A glutamate at the start of a helix stands out in this site on a bacterial response regulator, a charged side chain among leucines and phenylalanines. The binder facing it is an antibody Fv. All structures and outcomes here are predictions, with no affinity measurements behind them.

Target sequence: MAMPLLVSVVDDDESVRESLPDLLKEFGFAVQAFSSAKEFLASGDVDSTRCLILDIAMPGMSGPDLQRELVQRGQPIPIIFITAHGDVTDRPRLIRLGAVECLFKPFSEAALLKALNAALLGR

Starting design: VH: EVQLVQSGAEVKKPGESLKISCKGSGYTYIIYIMGWVRQMPGKGLEWMGIIILYNSKTRYSPSFQGQVTISADKSITTAYLQWSSLKASDTAMYYCARLFPGWSDEDYGLWGQGTLVTVSS VL: DIVMTQTPLSSPVTLGQPASISCRSSQSLGSHLFGNLLSWLQQRPGQPPRLLIYEVSNRYSGVPDRFSGSGAGTDFTLKISRVEAEDVGVYYCMQDSVFSITFGGGTKVEIK

Modelled complex:
């Protein structure tokens, strides 16, 4: 029996941590949610995470900071960034740095599922 | 052209069992979410339930819970709809569809051709 | 469960004239994280349904621009700016969230 694919969510917004895991579970994923990049890095879940959904703007270590940290550790994980504001001009840069996609809140279930399938297939 | 391909029409008697299929083809996606829809003769569309092919997780409409079984074989990207004992009121067209949202732009909103099930004495 | 109420039940239309179909949901379809998940389907006589409009207002590939969708919250509208003979059929609104799929009752468009 294949184990569920783990998607990790890192966002300091409690409403995201309450609603996004429910959607991901309905898509068939295992899900862990974290309120900060530090909490994620300290978890036992980094090596098992198949896709990371990552808020850009967080206090302390930002989403892009976490992306860089994972690369420096030799732990590249497919990343889908999510953002509320002002990051459209940064999307090309984040994609060039290896992100799978960058989605504006609010985003559609279709857009998220498309990005997840791309992340898991290496697209 | 990419399509969902359903098994052929069935003529059955009350009390018989039946299993119909819906196969997705030409896909390499990991996550497939398929739904089943009933359309009784001359009536509208009725949602029956969904299945995630990856792990066979199902969710049924309350009207159909316990009335049918939805299952899958992810190795051939196929979902199934099954009755243990057909009734005359099961006479309908049955469609499969991929759930929106969540598929590529080219695959968005795909519907099967339908399977006509006729149940009569 | 979300109930989708569609009006009118039947819309006889003169060729070249507009048609307008309303869909009302029993509760708001939008959320703070996800957009409105409202689609429109067309079912021509003897054919399976096909997608016309997704996410309220986006035309699916190959759908003519005489079809347009609008709305938010609980009230949604499909418009056909100039009805053609090929537009005869039944139109359904649909909430198609992975959490719930709900169809409207359908609106028959026919040429009078």
């Amino acid at each position: 029996m294949a184990m569920p694919l783990l998607v990790s969510v890192v966002d300091d917004d409690e409403s995201v941590r309450e609603s996004l895991p429910d959607l991901l579970k309905e898509f068939g994923f295992a899900v862990q949610a974290f309120s900060s990049a530090k909490e994620f890095l300290a978890s036992g879940d980094v090596d098992s995470t198949r896709c990371l959904i990552l808020d850009i703007a967080m206090p302390g270590m930002s989403g892009p900071d976490l992306q860089r940290e994972l690369v420096q550790r030799g732990q590249p994980i497919p990343i889908i960034f999510i953002t509320a504001h002002g990051d459209v001009t940064d999307r090309p840069r984040l994609i060039r740095l290896g992100a799978v996609e960058c989605l504006f809140k609010p985003f559609s279930e279709a857009a998220l599922l498309k990005a997840l399938n791309a992340a898991l297939l290496g697209r | 052209e990419v399509q969902l391909v359903q098994s052929g029409a069935e003529v059955k008697k009350p009390g018989e069992s039946l299993k119909i299929s819906c196969k997705g083809s030409g896909y390499t996606y990991i996550i497939y979410i398929m739904g089943w829809v009933r359309q009784m003769p001359g009536k509208g569309l009725e949602w029956m339930g969904i299945i995630i092919l990856y792990n066979s997780k199902t969710r049924y409409s309350p009207s159909f819970q316990g009335q049918v079984t939805i299952s899958a074989d992810k190795s051939i990207t196929t979902a199934y709809l099954q009755w243990s004992s057909l009734k005359a009121s099961d006479t309908a067209m049955y469609y499969c569809a991929r759930l929106f949202p969540g598929w590529s732009d080219e695959d968005y909103g795909l519907w099967g051709q339908g399977t006509l099930v006729t149940v009569s004495s | 469960d979300i109930v989708m109420t569609q009006t009118p039940l039947s819309s006889p239309v003169t060729l070249g004239q507009p048609a307008s179909i309303s869909c009302r949901s029993s509760q708001s379809l939008g959320s703070h994280l996800f957009g409105n998940l409202l689609s429109w389907l067309q079912q021509r006589p003897g054919q399976p349904p096909r997608l016309l409009i997704y996410e309220v207002s986006n035309r699916y590939s190959g759908v003519p621009d005489r079809f347009s969708g609008s709305g938010a919250g609980t009230d949604f509208t499909l418009k056909i700016s100039r009805v053609e003979a090929e537009d005869v059929g039944v139109y359904y609104c649909m909430q198609d969230s992975v959490f719930s799929i709900t169809f409207g009752g359908g609106t028959k468009v026919e040429i009078k």

Binder residues carry H: for the heavy chain or L: for the light, while target residues, such as that glutamate, Glu109, have no prefix. Numbering is sequential along each chain. Each trial makes one substitution in the working design, the best so far, and is compared with it.

What does L:V98P do in CDR-L3, where the valine rests against Phe27 and its backbone hydrogen-bonds to Glu109?

Prediction: The variant comes out far behind, and it cannot be placed reliably on the target. Proline has no amide hydrogen to donate and restricts the backbone, so it may break the bond to Glu109 or distort the loop.

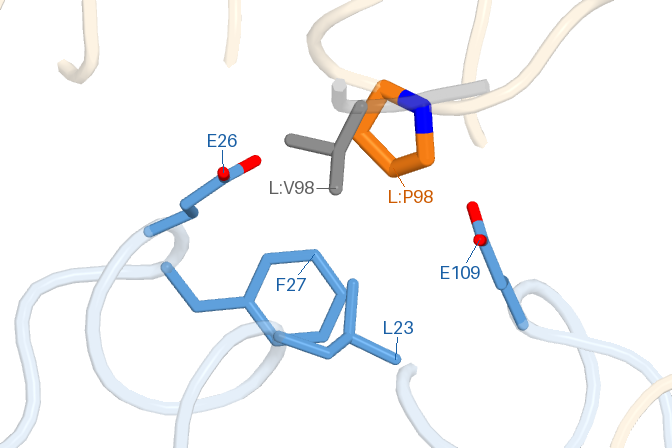
L:V98P, with the old side chain in gray, the new one in orange, and target residues Leu23, Glu26, Phe27 and Glu109 in blue. Here and below, any dashes link polar atoms that lie close in one sampled model; only those that persist from model to model count as bonds in the text.

Next door, L:Phe99 lies against Leu23 and Glu26. What happens when L:F99Y adds a hydroxyl to its ring?

Prediction: Computed affinity falls sharply, and no dependable binding arrangement emerges. The ring may fit too closely against this helix to accommodate an extra polar group, which is costly to bury without a partner.

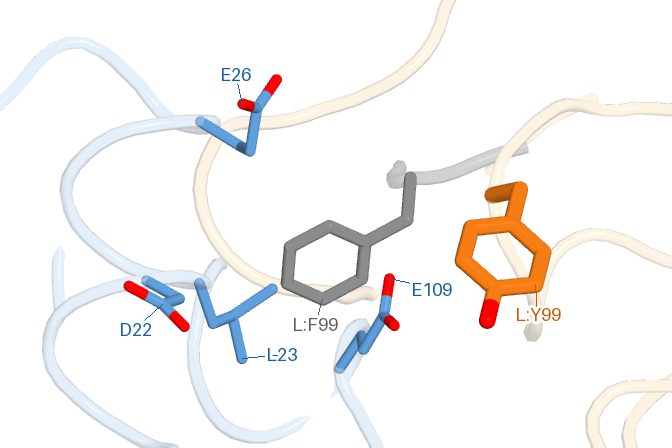
L:F99Y laid onto the earlier design's pose, beside Asp22, Leu23, Glu26 and Glu109.

In CDR-H2, H:Ile52 contacts Phe27. How does H:I52E fare?

Prediction: Modelled affinity is much lower, and the binder's position becomes uncertain. Glutamate is probably a poor partner for a nonpolar ring, and nearby Glu26 may repel its charge.

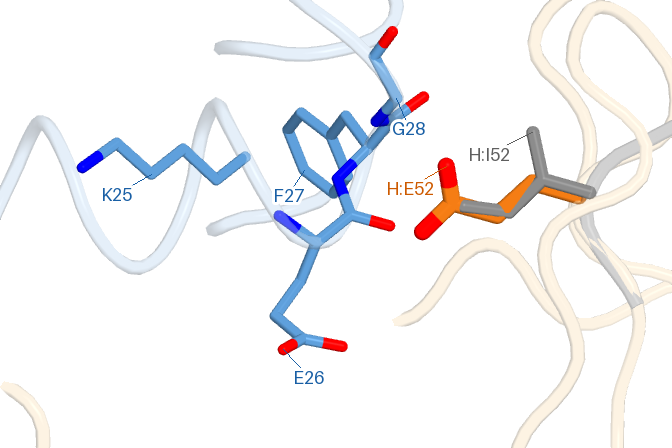
H:I52E superimposed on the earlier design's pose, with Lys25, Glu26, Phe27 and Gly28.

H:Tyr108 in CDR-H3 only grazes Ala110. What comes of H:Y108R, which trades an aromatic ring for a flexible, positively charged side chain?

Prediction: The variant comes out far ahead and becomes the working design. Arginine also makes little contact with Ala110, but elsewhere in the loop H:Pro101 now meets Lys114 and the backbone of H:Gly102 hydrogen-bonds to Asn117. The benefit may therefore be indirect, arising from how CDR-H3 settles against the helix.

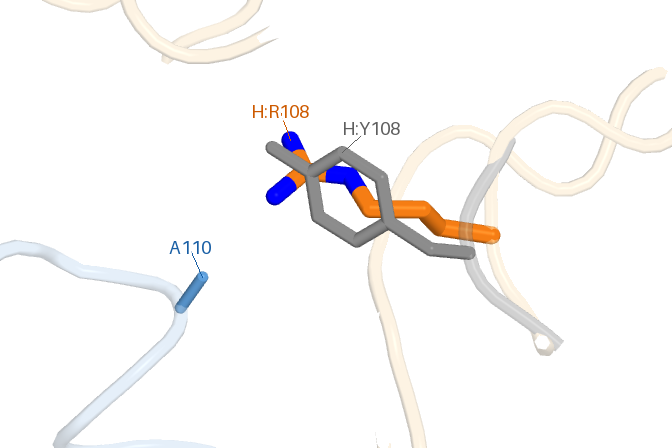
H:Y108R near the target's Ala110.

In this working design, L:Phe99 touches Asp22 as well as Leu23 and Glu26. What is the effect of L:F99P?

Prediction: The substitution is expected to be very harmful, and it leaves no trustworthy picture of the complex. Proline lacks the reach of the phenyl ring, so it likely leaves this surface uncovered while also constraining the loop.

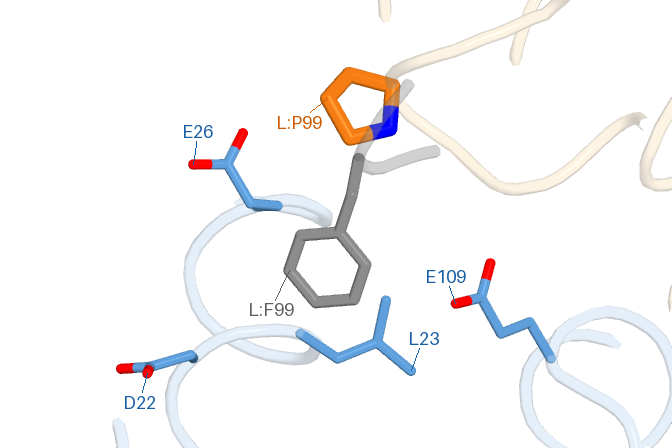
L:F99P with Asp22, Leu23, Glu26 and Glu109.

L:Leu37 in CDR-L1 leans on Glu109. How does the design respond when L:L37R puts a positive charge there?

Prediction: Computed affinity falls, so leucine stays. Arginine keeps the contact and forms a salt bridge with Glu109, while hydrogen bonds appear from H:Lys57 to the Lys25 backbone and between the backbones of L:Gly35 and Phe107. These gains do not explain the result. Perhaps confining a long charged side chain and stripping away its water costs more than the bridge returns.

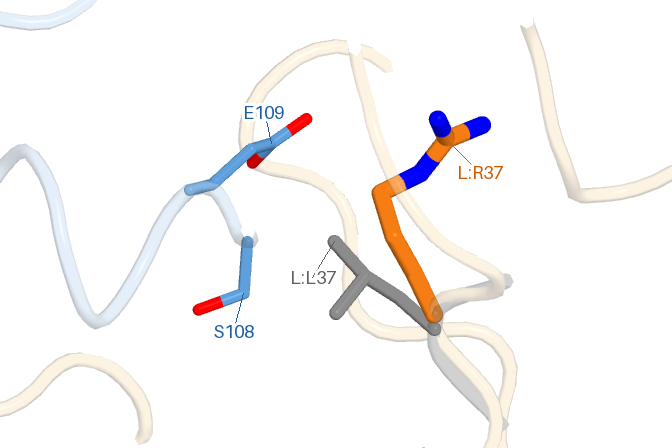
L:L37R alongside Ser108 and Glu109.

H:Ile31 in CDR-H1 nestles against Phe29, Leu113 and Asn117, and its backbone hydrogen-bonds to Asn117. Where does H:I31P leave the design?

Prediction: It comes out far behind. Proline touches Phe27 and Phe29 but loses Leu113 and Asn117, hydrogen bond included. New contacts from H:Tyr29 to Leu121, H:Ile30 to Asn117 and L:Leu37 to Ser108 do not compensate, suggesting that this position needs its backbone bond, the reach of isoleucine, or both.

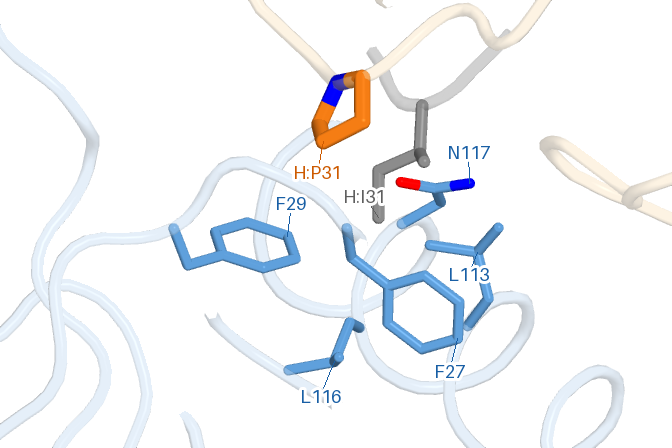
H:I31P among Phe27, Phe29, Leu113, Leu116 and Asn117.

What about L:F99N, which puts a small polar amide where the phenyl ring meets Asp22, Leu23 and Glu26?

Prediction: The computed effect is strongly negative, again without a reliable placement. With tyrosine, proline and asparagine all far behind, the position appears to need both the shape and the nonpolar character of phenylalanine.

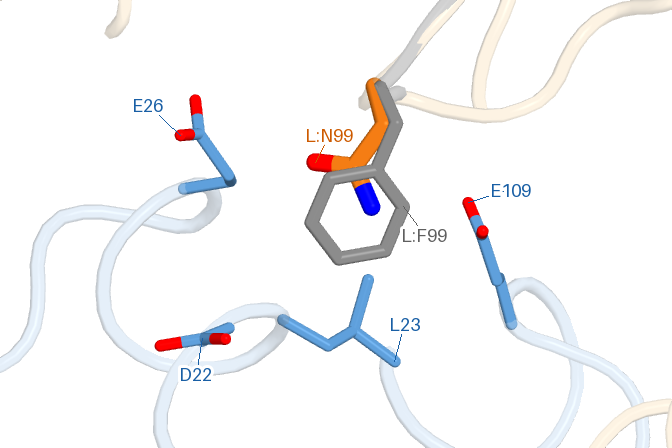
L:F99N shown with Asp22, Leu23, Glu26 and Glu109.

H:Trp103 in CDR-H3 lies across Asn117, Ala118 and Leu121. What follows when H:W103L makes it smaller?

Prediction: Modelled affinity rises, and the substitution joins the working design. Leucine reaches the same residues, while H:Asp105 gains close contact with Lys114 and H:Ile30 loses Leu121. A compact hydrophobic side chain seems sufficient here and may let the loop sit more comfortably.

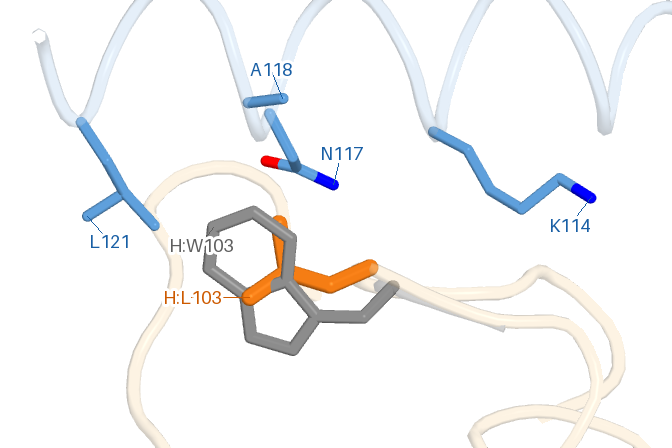
H:W103L against Lys114, Asn117, Ala118 and Leu121.

Its neighbor H:Gly102 makes a backbone hydrogen bond to Asn117. What happens when H:G102N gives it a side chain?

Prediction: The variant comes out behind. The bond disappears and asparagine only brushes Lys114, while H:Leu103 leaves Ala118 and H:Asp105 sits less snugly against Lys114. Contacts do form from H:Ile30 to Leu121, H:Phe100 to Leu113 and L:His32 to Ser15. Glycine probably permits a close approach or backbone shape that asparagine cannot match.

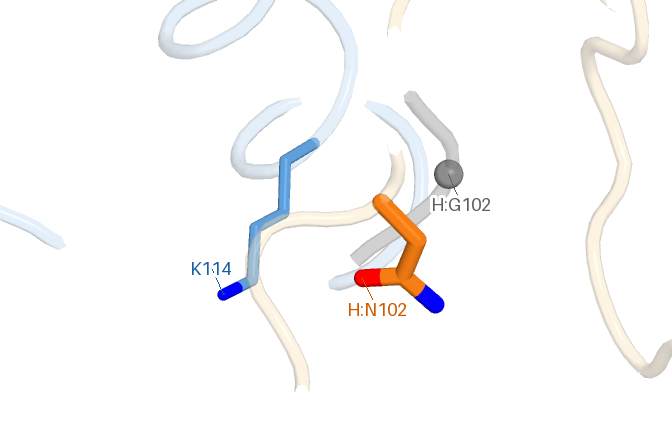
H:G102N near Lys114, with the old binder laid onto the new pose.

In CDR-L1, L:Phe34 sits among Ser19, Leu20, Leu23 and Phe107. How does L:F34M, with its flexible hydrophobic chain, compare?

Prediction: Expected affinity is lower. Methionine keeps Leu23 and Phe107 but misses Ser19 and Leu20, and L:Leu33 loses Val16. A broad, rigid ring likely fills this largely nonpolar patch better than a slender chain does.

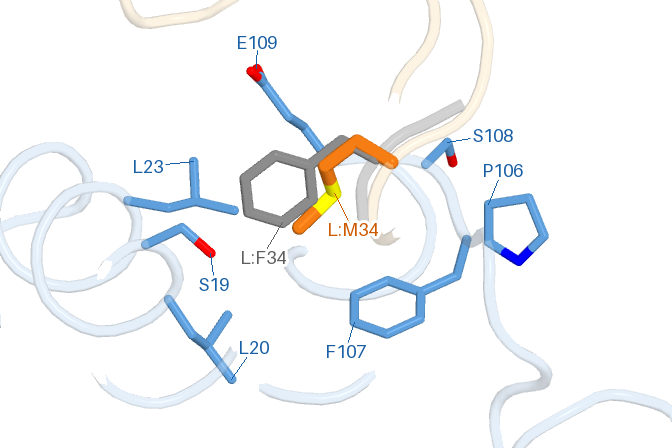
L:F34M with surrounding target residues, including Ser19, Leu20, Leu23 and Phe107.

L:Leu37 still rests against Glu109. What does L:L37P do?

Prediction: The computed effect is positive, and proline is carried into the working design. It has no consistent contact with the target, so contacts alone cannot account for the gain. Proline may steady CDR-L1 in a useful shape. Together with the arginine result, this suggests that conformation matters more here than touching Glu109.

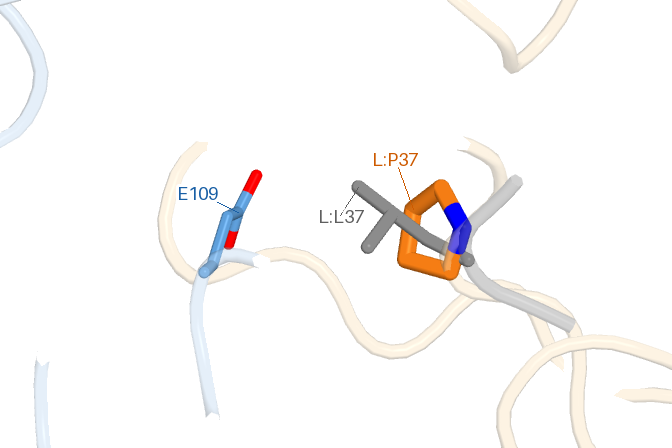
L:L37P and the target's Glu109.

H:Pro101 contacts Ala110 and Lys114. What is the result of removing its ring with H:P101G?

Prediction: The substitution is expected to be harmless but brings no clear gain, so proline stays. Glycine skims Leu113 and Asn117, H:Phe100 picks up Leu113, and H:Asp105 loses its close fit against Lys114. These small shifts may roughly cancel.

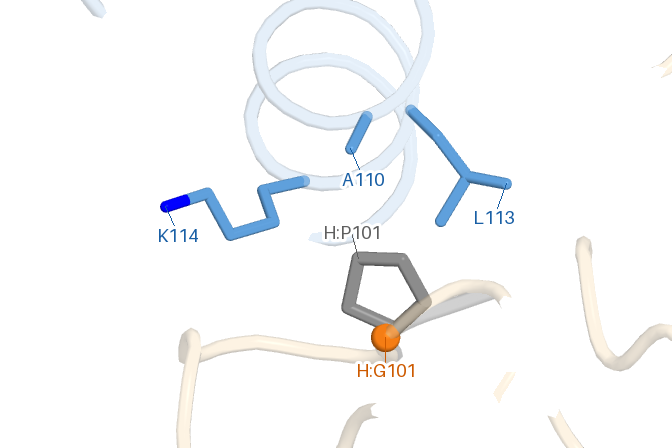
H:P101G beside Ala110, Leu113 and Lys114.

And what if H:P101F replaces that same proline, against Ala110 and Lys114, with a large aromatic residue?

Prediction: Modelled affinity falls. Phenylalanine finds no lasting contact, H:Gly102 loses its bond to Asn117, and H:Asp105 loses both its packing and its salt bridge with Lys114. Elsewhere, H:Ile30 regains Leu121, and H:Lys57 bonds to the Lys25 backbone and pairs with Glu26. Since glycine is tolerated, the likely problem is bulk that displaces CDR-H3.

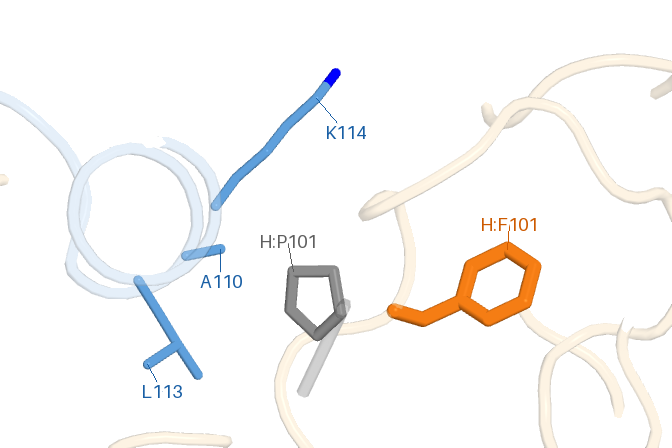
H:P101F with Ala110, Leu113 and Lys114.

H:Tyr29 in CDR-H1 touches Asn117. How does the design fare with H:Y29L?

Prediction: Computed affinity is about the same, and the working design keeps tyrosine. Leucine also touches Asn117, suggesting that this contact requires neither the ring nor its hydroxyl.

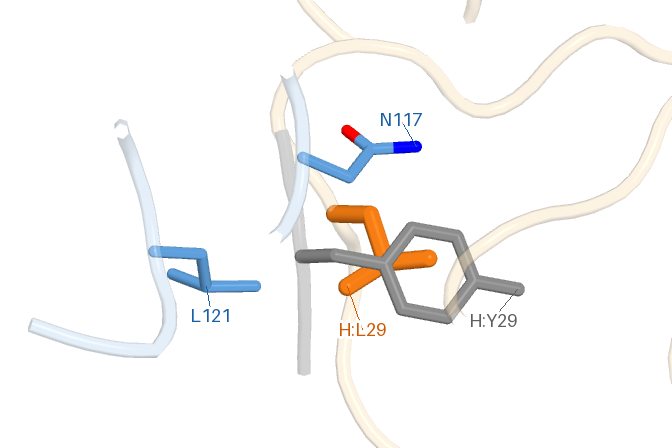
H:Y29L near Asn117 and Leu121.

L:His32 in CDR-L1 makes only glancing contact with Pro106. What does a negative charge do there, in L:H32E?

Prediction: The variant comes out roughly level, and histidine is retained. Glutamate has similarly faint contact with Pro106, while H:Tyr54 gains a contact with Leu5. This side chain probably remains exposed enough for water to accommodate the charge.

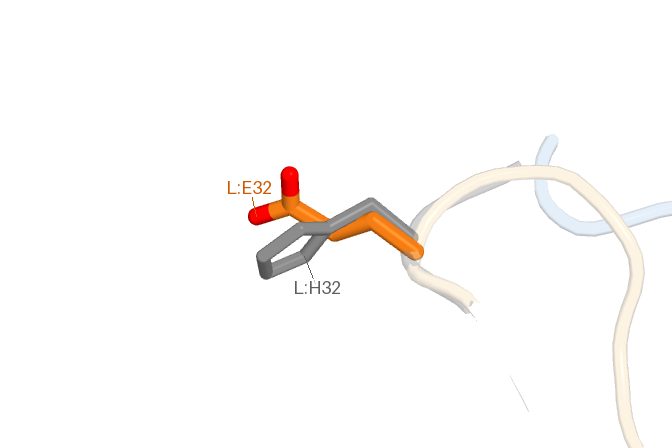
L:H32E, with no target residue close enough to be drawn.

The best design overall combines H:Y108R, H:W103L and L:L37P. Its predicted affinity is far higher than that of the start, and its interface is modelled with confidence.

Final design: VH: EVQLVQSGAEVKKPGESLKISCKGSGYTYIIYIMGWVRQMPGKGLEWMGIIILYNSKTRYSPSFQGQVTISADKSITTAYLQWSSLKASDTAMYYCARLFPGLSDEDRGLWGQGTLVTVSS VL: DIVMTQTPLSSPVTLGQPASISCRSSQSLGSHLFGNPLSWLQQRPGQPPRLLIYEVSNRYSGVPDRFSGSGAGTDFTLKISRVEAEDVGVYYCMQDSVFSITFGGGTKVEIK

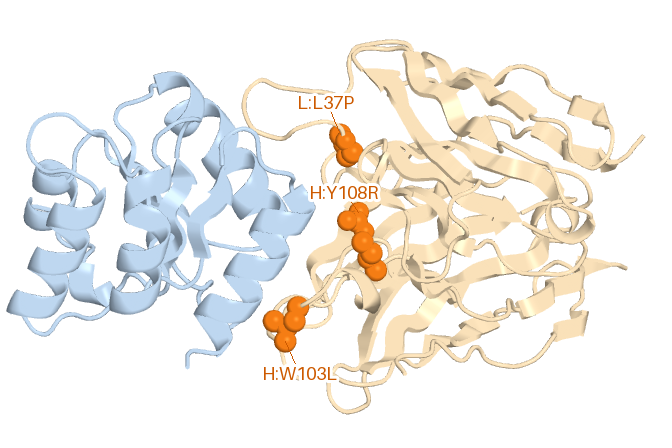
The whole final complex, with the target in pale blue, the binder in pale orange, and the side chains from H:Y108R, H:W103L and L:L37P as orange spheres.

For this target, the predictions favor well-fitted nonpolar side chains over the surface formed by Leu20, Leu23, Phe27, Phe29 and Phe107. That means the rings of L:Phe34 and L:Phe99, alongside the branched chains of L:Val98, H:Ile31 and H:Ile52. L:Leu33 also covers this surface, though it is untested.

The favored polar contacts center on Glu109, which bonds to L:Ser97 and the L:Val98 backbone, and on Asn117, which bonds to the backbones of H:Ile30, H:Ile31 and H:Gly102. Salt bridges join H:Arg59 to Glu26 and H:Asp105 to Lys114, although neither is tested directly. CDR-H3 does best with a small residue at H:101, glycine at H:102 and leucine at H:103. H:Arg108 and L:Pro37 are favored despite having little or no target contact, perhaps because they shape their loops.

The predictions argue against proline at H:31 or L:98, where the backbone bonds to the target, and against a negative charge at H:52. They also disfavor added bulk at H:101 or H:102, replacing the rings at L:34 or L:99, and arginine at L:37, even with its salt bridge.